Target, the UPF0251 protein SAMN04488006_1279 from Bacteroidota: MARPEKNRTISQPPLMKGFKPFGIPRCKVEALNLTFEEYESIRLVNYENMEQKEAAALMSVSRPTLTRIYNKALKTISKAFVEGKAIVIEGGNYELAQDWYRCRKCHKLIEADKTQADCEETEDCHPNELINLNK

Starting design, a 79-residue helical minibinder: SEEEERAELRRELERLFEIASPLLDAVGDPDDSRVYERIAKRYRANADDATPDQLRRIRRFLRMLIRRLARKLARKLAQ

Computed backbone of the complex, before any changes:
Amino acid sequence: MARPEKNRTISQPPLMKGFKPFGIPRCKVEALNLTFEEYESIRLVNYENMEQKEAAALMSVSRPTLTRIYNKALKTISKAFVEGKAIVIEGGNYELAQDWYRCRKCHKLIEADKTQADCEETEDCHPNELINLNK
Amino acid sequence: SEEEERAELRRELERLFEIASPLLDAVGDPDDSRVYERIAKRYRANADDATPDQLRRIRRFLRMLIRRLARKLARKLAQ
Repeated sequence: MARPEKNRTISQPPLMKGFKPFGIPRCKVEALNLTFEEYESIRLVNYENMEQKEAAALMSVSRPTLTRIYNKALKTISKAFVEGKAIVIEGGNYELAQDWYRCRKCHKLIEADKTQADCEETEDCHPNELINLNK
Repeated sequence: SEEEERAELRRELERLFEIASPLLDAVGDPDDSRVYERIAKRYRANADDATPDQLRRIRRFLRMLIRRLARKLARKLAQ
């Protein structure tokens, strides 16, 4: 069976690269990985209040696949929370549903939408500073 | 202005809903229809009061659905 590539659709990248705990010894900094599709599953189900069946449809995966991704995400988040570990959000098999850019100077996410041109950071960002996140 | 931005987003959303409907019929999957109805309900519930950010969130959902429908139809036609 061929492994599908970029078969999980997400609507937007996370605003940040992750989370770090504070109030713990610095020499104990350990990170757990949360993939983009795992992040998206939590966003759709818990933040957007979608049923898992609906989230699976939007992400272009089967319901059992969404449930596996979602449960793994919950386990990772719970472990990081309880054990005081960082979460790094990166990787996974995903594609973005629309074009997204990130300014490499201010790190602002920019949806490719002409009606949204007036962000102060966007005004200061030359086209050469925008990184296309769809590549 | 915010009022102008909201009006433009609403017009775009109306066009996207019109694009999605025939794709739903062509694909014929009730799960996709259920997702469409949830998106449409959220849009109607916020029709007069939605901020631009709320309208953009709805647009993202609708774009995800349309992308899914277009891919399913393309696969169906290629068989």

The binder's second and third helices face a site where the target's Leu44, Met50 and Leu58 form a nonpolar patch. Around it lie acidic target residues, including Glu48, Glu54, Glu95 and Glu111. Nothing here is measured: all structures and outcomes are computed predictions. Each variant mutates the best binder so far, called the parent, and is compared with it.

## Positions 38 and 64

What is the expected outcome of Arg38→Glu/Met64→Arg? Binder Arg38 rests on the target's Met50 and forms a salt bridge with its Glu54, while Met64 nestles among the target's Thr9, Ile10, Ser11, Leu58 and Ala97.

Predicted binding is greatly diminished, and no reliable complex emerges. Glutamate may repel Glu54, and arginine may bury a charge, but their effects cannot be separated.

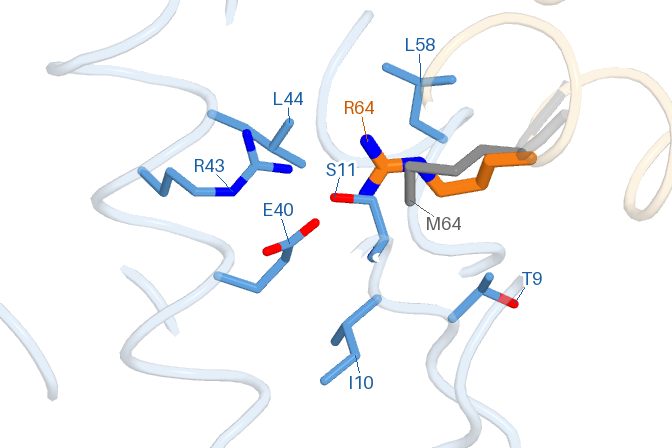
Met64→Arg overlaid on the parent's pose, with the old side chain gray, the new one orange and target residues, including Ile10 and Leu58, blue. In every panel, a dashed line is a polar contact in that particular model; the text counts only contacts that most of the models share.

## Positions 8 and 63

Is binding predicted to be lost with Glu8→Asn/Arg63→Ser? Glu8, in the binder's first helix, has no lasting target contact. Arg63, in the third, lies against the target's Gln98 and pairs with its Glu111.

Yes, predicted binding declines. Asn8 stays off the interface, and Ser63 only grazes Gln98. Serine may be too small to pack usefully here, although the distant mutation could contribute.

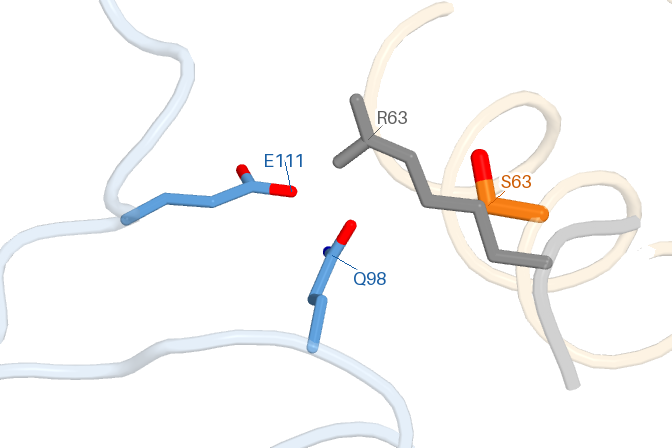
Arg63→Ser beside the target's Gln98 and Glu111.

## Positions 56 and 64

What is the verdict on Arg56→Asn/Met64→Trp? Binder Arg56 merely brushes the target's Glu111, whereas Met64 fills the space between the target's Ile10 strand and Leu58.

Strongly unfavourable: modelled binding drops, and the binder cannot be placed with confidence. Crowding by tryptophan's rigid rings is a plausible cause, though neither mutation is tested alone.

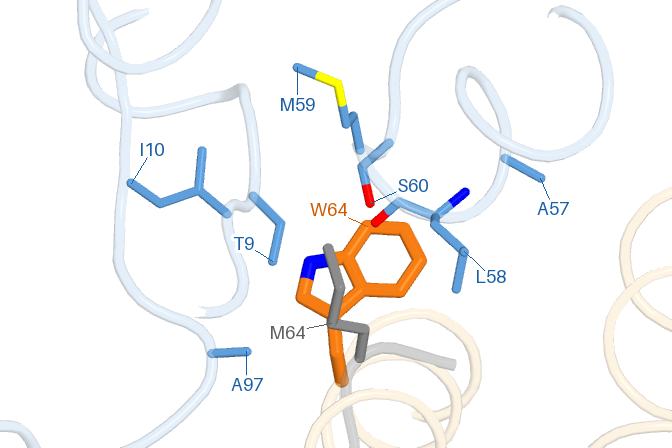
Met64→Trp overlaid on the parent's pose, near the target's Thr9, Ile10 and Leu58.

## Position 61

Would Phe61→Arg raise or lower predicted binding? This ring, on the binder's third helix, sits against the target's Leu44, Glu48, Met50 and Leu58.

It is expected to lower it by a lot. No dependable binding arrangement is found. The largely nonpolar patch probably accommodates a charge poorly, even with Glu48 nearby.

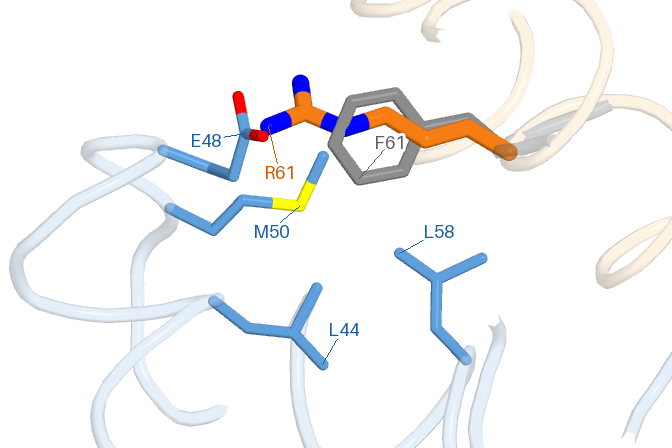
Phe61→Arg overlaid on the parent's pose, among the target's Leu44, Glu48, Met50 and Leu58.

## Positions 61 and 64

Would Phe61→Arg/Met64→Arg make the modelled complex more or less stable? Both original side chains touch the target's Leu58, with Phe61 also reaching its Met50 and Met64 its Ile10.

Far less stable, the prediction says, with no convincing placement. Phe61→Arg is already that disruptive alone, so this reveals little about position 64.

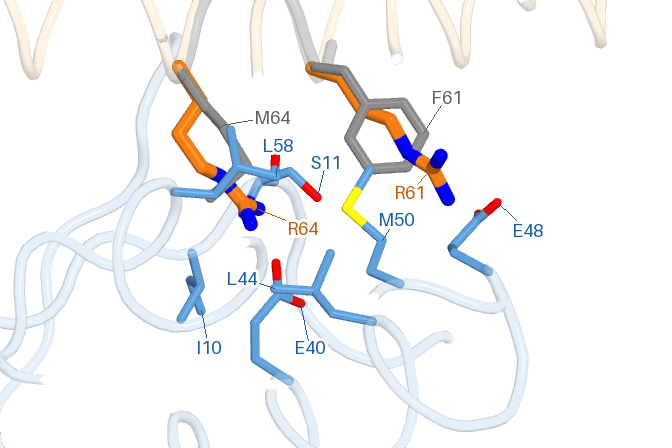
Phe61→Arg/Met64→Arg overlaid on the parent's pose, near the target's Ile10, Leu44, Met50 and Leu58.

## Positions 59 and 64

Is Arg59→Asp/Met64→Thr predicted to improve on the parent? Binder Arg59 forms salt bridges with the target's Glu111 and Asp113, and Met64 reaches from its Leu58 to its Thr9 and Ile10.

No, it is a step backward. Asp59 pairs with target Lys114 instead, and binder Arg63 loses its bridge to Glu111. Thr64 keeps the target's Ser11, Leu58 and Ala97 but misses Thr9 and Ile10. Lost charge pairing and shorter reach may both matter.

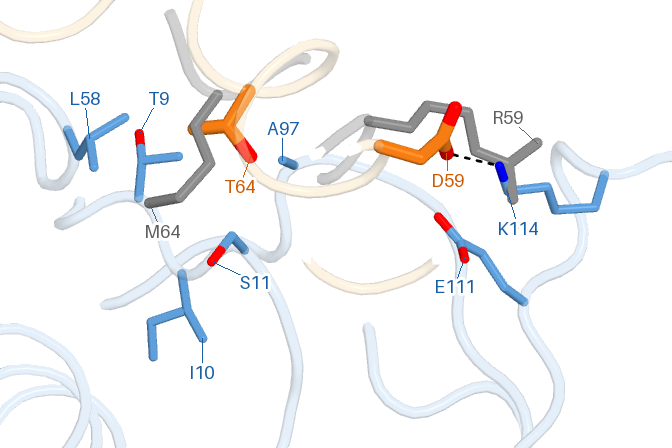
Arg59→Asp/Met64→Thr with the target's Ile10, Leu58, Glu111 and Lys114.

## Positions 5 and 57

What should be expected from Glu5→Arg/Arg57→Asp? Binder Glu5 makes no regular target contact, while Arg57, in the third helix, pairs with target Glu48.

Predicted binding is diminished. Arg5 finds no partner, and Asp57 puts a negative charge beside Glu48, whose backbone loses a hydrogen bond from binder Arg42. Repulsion is a likely cause, apparently outweighing a new bridge from binder Asp53 to target Lys114.

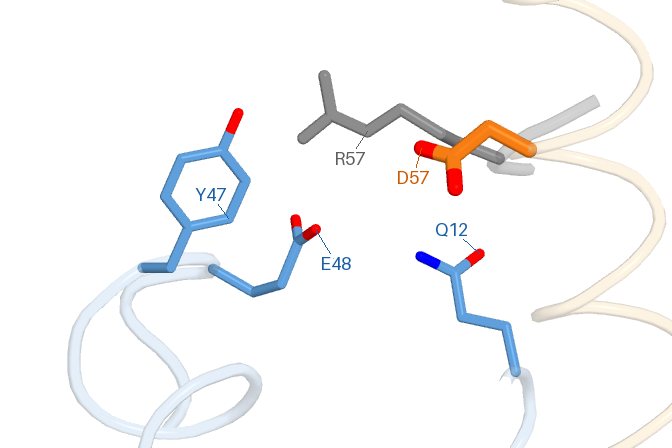
Arg57→Asp near the target's Gln12, Tyr47 and Glu48.

## Position 61 again

Is binding predicted to be lost with Phe61→Leu? The aromatic ring being replaced contacts the target's Leu44, Glu48, Met50 and Leu58.

No, predicted binding improves, and this variant becomes the parent. Leu61 retains Glu48 and Met50, while binder Met64 now reaches Leu44. Unlike arginine, leucine keeps the patch nonpolar, and its smaller size may let its neighbour settle in better.

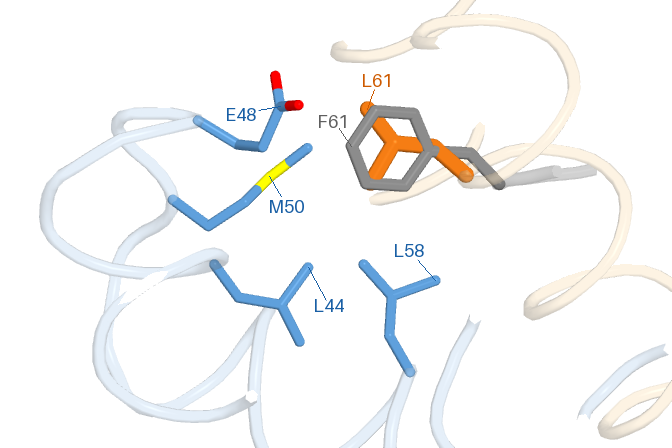
Phe61→Leu among the target's Leu44, Glu48, Met50 and Leu58.

## Position 35

What verdict does Val35→Phe earn? This second-helix valine lies against the target's Glu54 and Leu58.

Very unfavourable: computed binding falls steeply, and the binder's placement becomes uncertain. The helices probably approach too closely here to admit an aromatic ring.

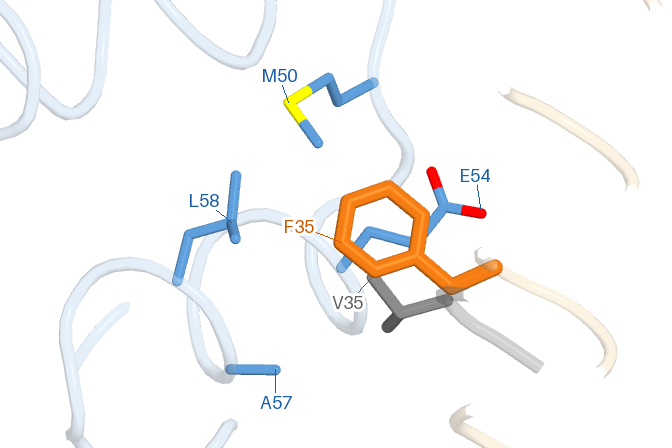
Val35→Phe beside the target's Met50, Glu54, Ala57 and Leu58.

## Positions 35 and 64

Should Val35→Ala/Met64→Arg raise or lower predicted binding? Binder Val35 touches the target's Glu54 and Leu58, and Met64 now contacts the target's Thr9, Ile10, Ser11, Leu44, Leu58 and Met59.

It is expected to lower it sharply, and no trustworthy complex is modelled. Alanine may leave a gap, but this result accompanies every variant carrying Arg64, so alanine's own effect is unknown.

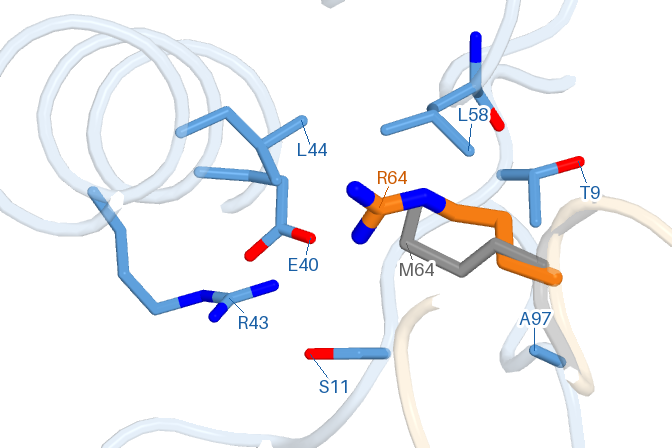
Met64→Arg overlaid on the parent's pose, near the target's Arg43, Leu44 and Leu58.

## Positions 31 and 71

With Asp31→Ala/Arg71→Lys, would the modelled complex be more or less stable? Binder Asp31 forms a salt bridge with target Lys53, as Arg71 does with target Glu95.

About equally stable by prediction, so the parent stays. Ala31 lets go of Lys53, while Lys71 keeps the Glu95 bridge. The first pairing seems dispensable, and either positive side chain appears to serve the second.

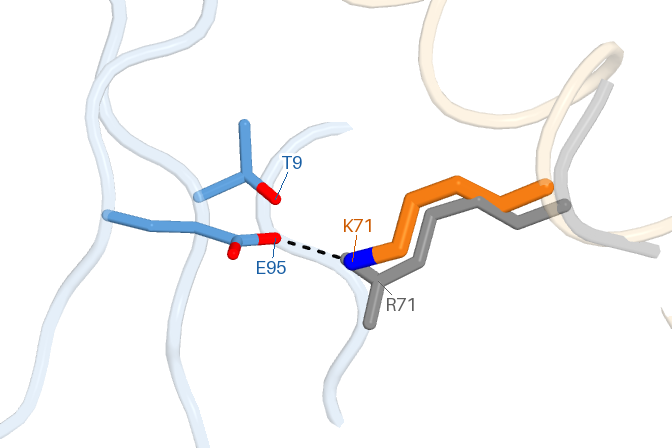
Arg71→Lys beside the target's Thr9 and Glu95.

## Position 57

Is Arg57→Met predicted to be an improvement? In this parent, Arg57 lies along the target's Tyr47, hydrogen-bonds to it and pairs with target Glu48.

No, it is a large step backward. Met57 still touches Tyr47 but makes neither polar interaction, and binder Arg38 loses a bridge to target Glu51. Together with the aspartate variant, this suggests that position 57 needs positive charge and hydrogen bonding.

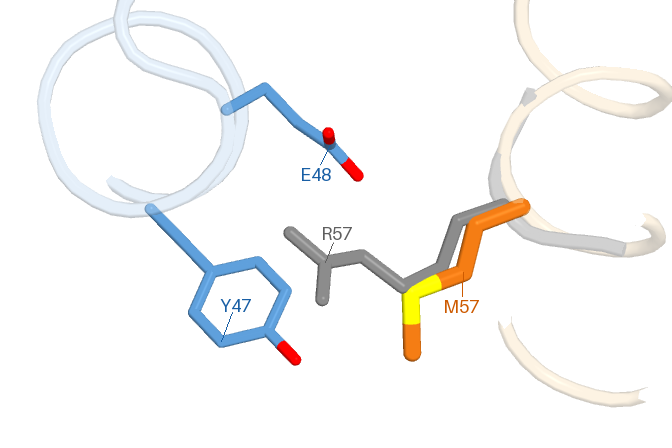
Arg57→Met next to the target's Tyr47 and Glu48.

## Positions 30 and 63

What is the expected effect of Pro30→Ser/Arg63→Ile? Pro30, in the binder's second helix, has no persistent target contact. Arg63 touches and hydrogen-bonds to the target's Gln98 and pairs with its Glu111 and Asp113.

Binding is predicted to improve, and both mutations are carried forward. Ser30 makes no lasting contact, while Ile63 stays against Gln98 without the polar bonds. Set beside Ser63, this suggests that packing matters more than charge here. Replacing proline could also help the helix, so neither mutation gets sole credit.

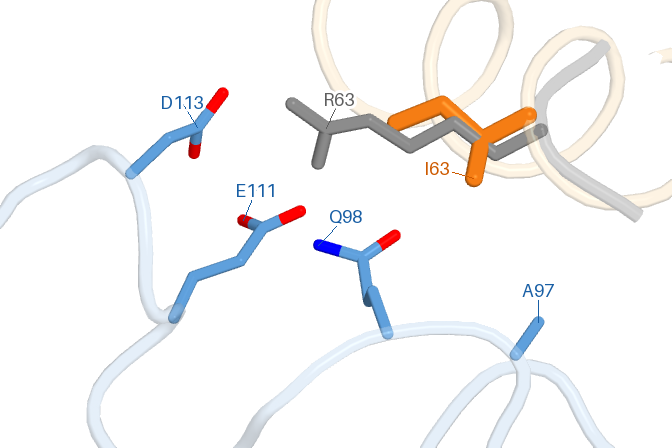
Arg63→Ile with the target's Ala97, Gln98, Glu111 and Asp113.

## Position 60

Is Arg60→His expected to cost any binding? Binder Arg60 hydrogen-bonds to the target's Gln12, leans on its Trp100 and forms a salt bridge with its Glu111.

No, modelled binding is preserved, though the parent is kept. His60 hydrogen-bonds to Gln12 and Glu111 and still touches Trp100, which plausibly makes up for the salt bridge.

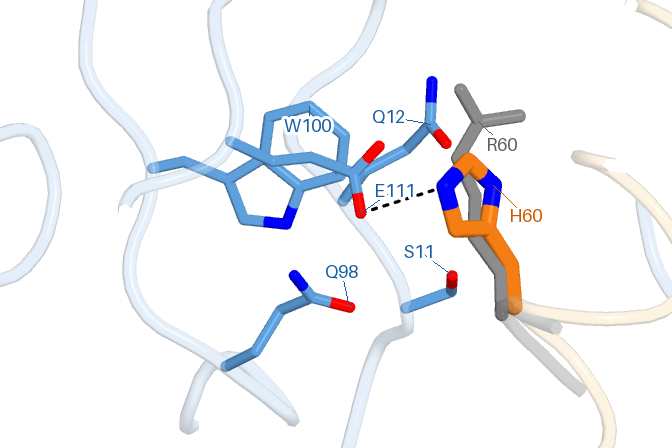
Arg60→His among the target's Gln12, Trp100 and Glu111.

## Position 31

How should Asp31→Glu be judged? This second-helix aspartate currently rests against target Lys53.

Neutral: predicted binding is flat, and the mutation is not retained. Glu31 meets the same lysine with the same charge, consistent with a tolerant position.

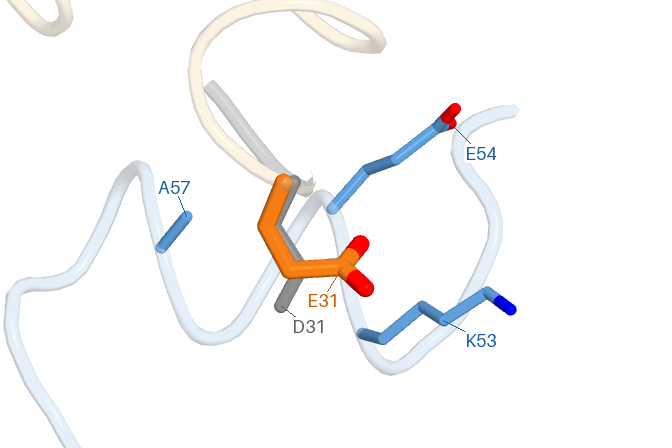
Asp31→Glu near the target's Lys53, Glu54 and Ala57.

## Positions 56 and 64 again

Would Arg56→Phe/Met64→His raise or lower computed binding? Binder Arg56 sits near the like-charged target Lys114, and Met64 contacts the target's Thr9, Ile10, Ser11, Leu44 and Leu58.

Lower it greatly, according to the prediction. Phe56 finds no steady partner. His64 hydrogen-bonds to Thr9, Ser11 and the Leu58 backbone but loses Leu44. Those bonds may not repay burying a polar ring, although Phe56 could share the blame.

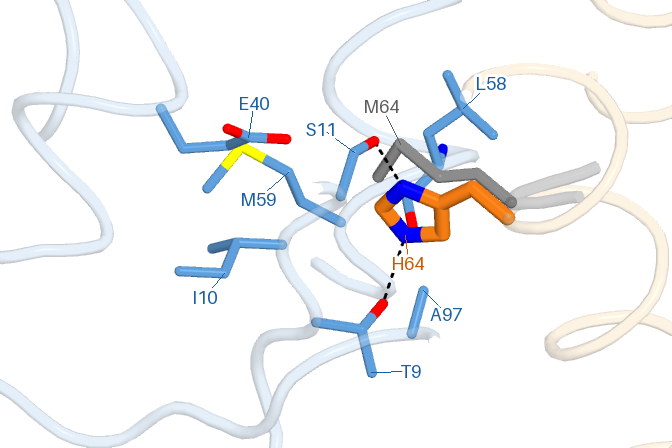
Met64→His among the target's Thr9, Ile10, Ser11 and Leu58.

## The resulting design

The best design carries Pro30→Ser/Phe61→Leu/Arg63→Ile. It is predicted to bind far better than the start, with a confidently modelled interface.

Its sequence: SEEEERAELRRELERLFEIASPLLDAVGDSDDSRVYERIAKRYRANADDATPDQLRRIRRLLIMLIRRLARKLARKLAQ

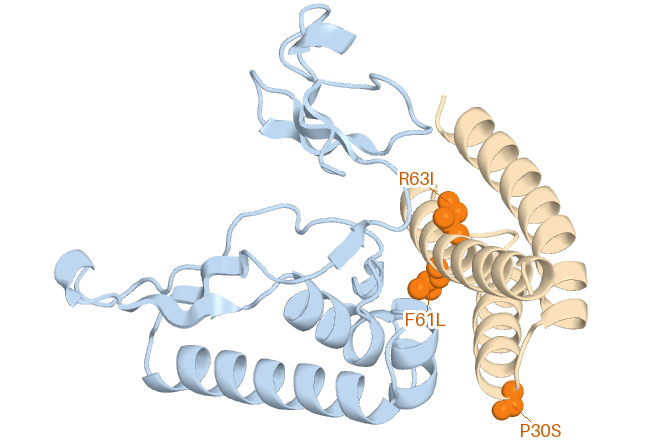
The final complex, with the target pale blue, the binder pale orange and the side chains that differ from the start as orange spheres.

What does this target want from a binder? The predictions favour medium-sized nonpolar side chains against its Leu44, Met50 and Leu58: valine at binder position 35, leucine at 61 and methionine at 64. Every variant replacing Met64 fares worse, though each carries a second mutation.

Around that core, the predictions favour positive side chains facing the target's acids, most clearly binder Arg57 at Glu48, and less certainly Arg38 and Arg59. Position 63 seems to need enough bulk to meet target Gln98, while positions 31, 60 and 71 tolerate the substitutions tried. On these predictions, the changes to avoid are added charge, polarity or bulk in the core, loss of the positive charge at 57, and acidic residues opposite the target's own.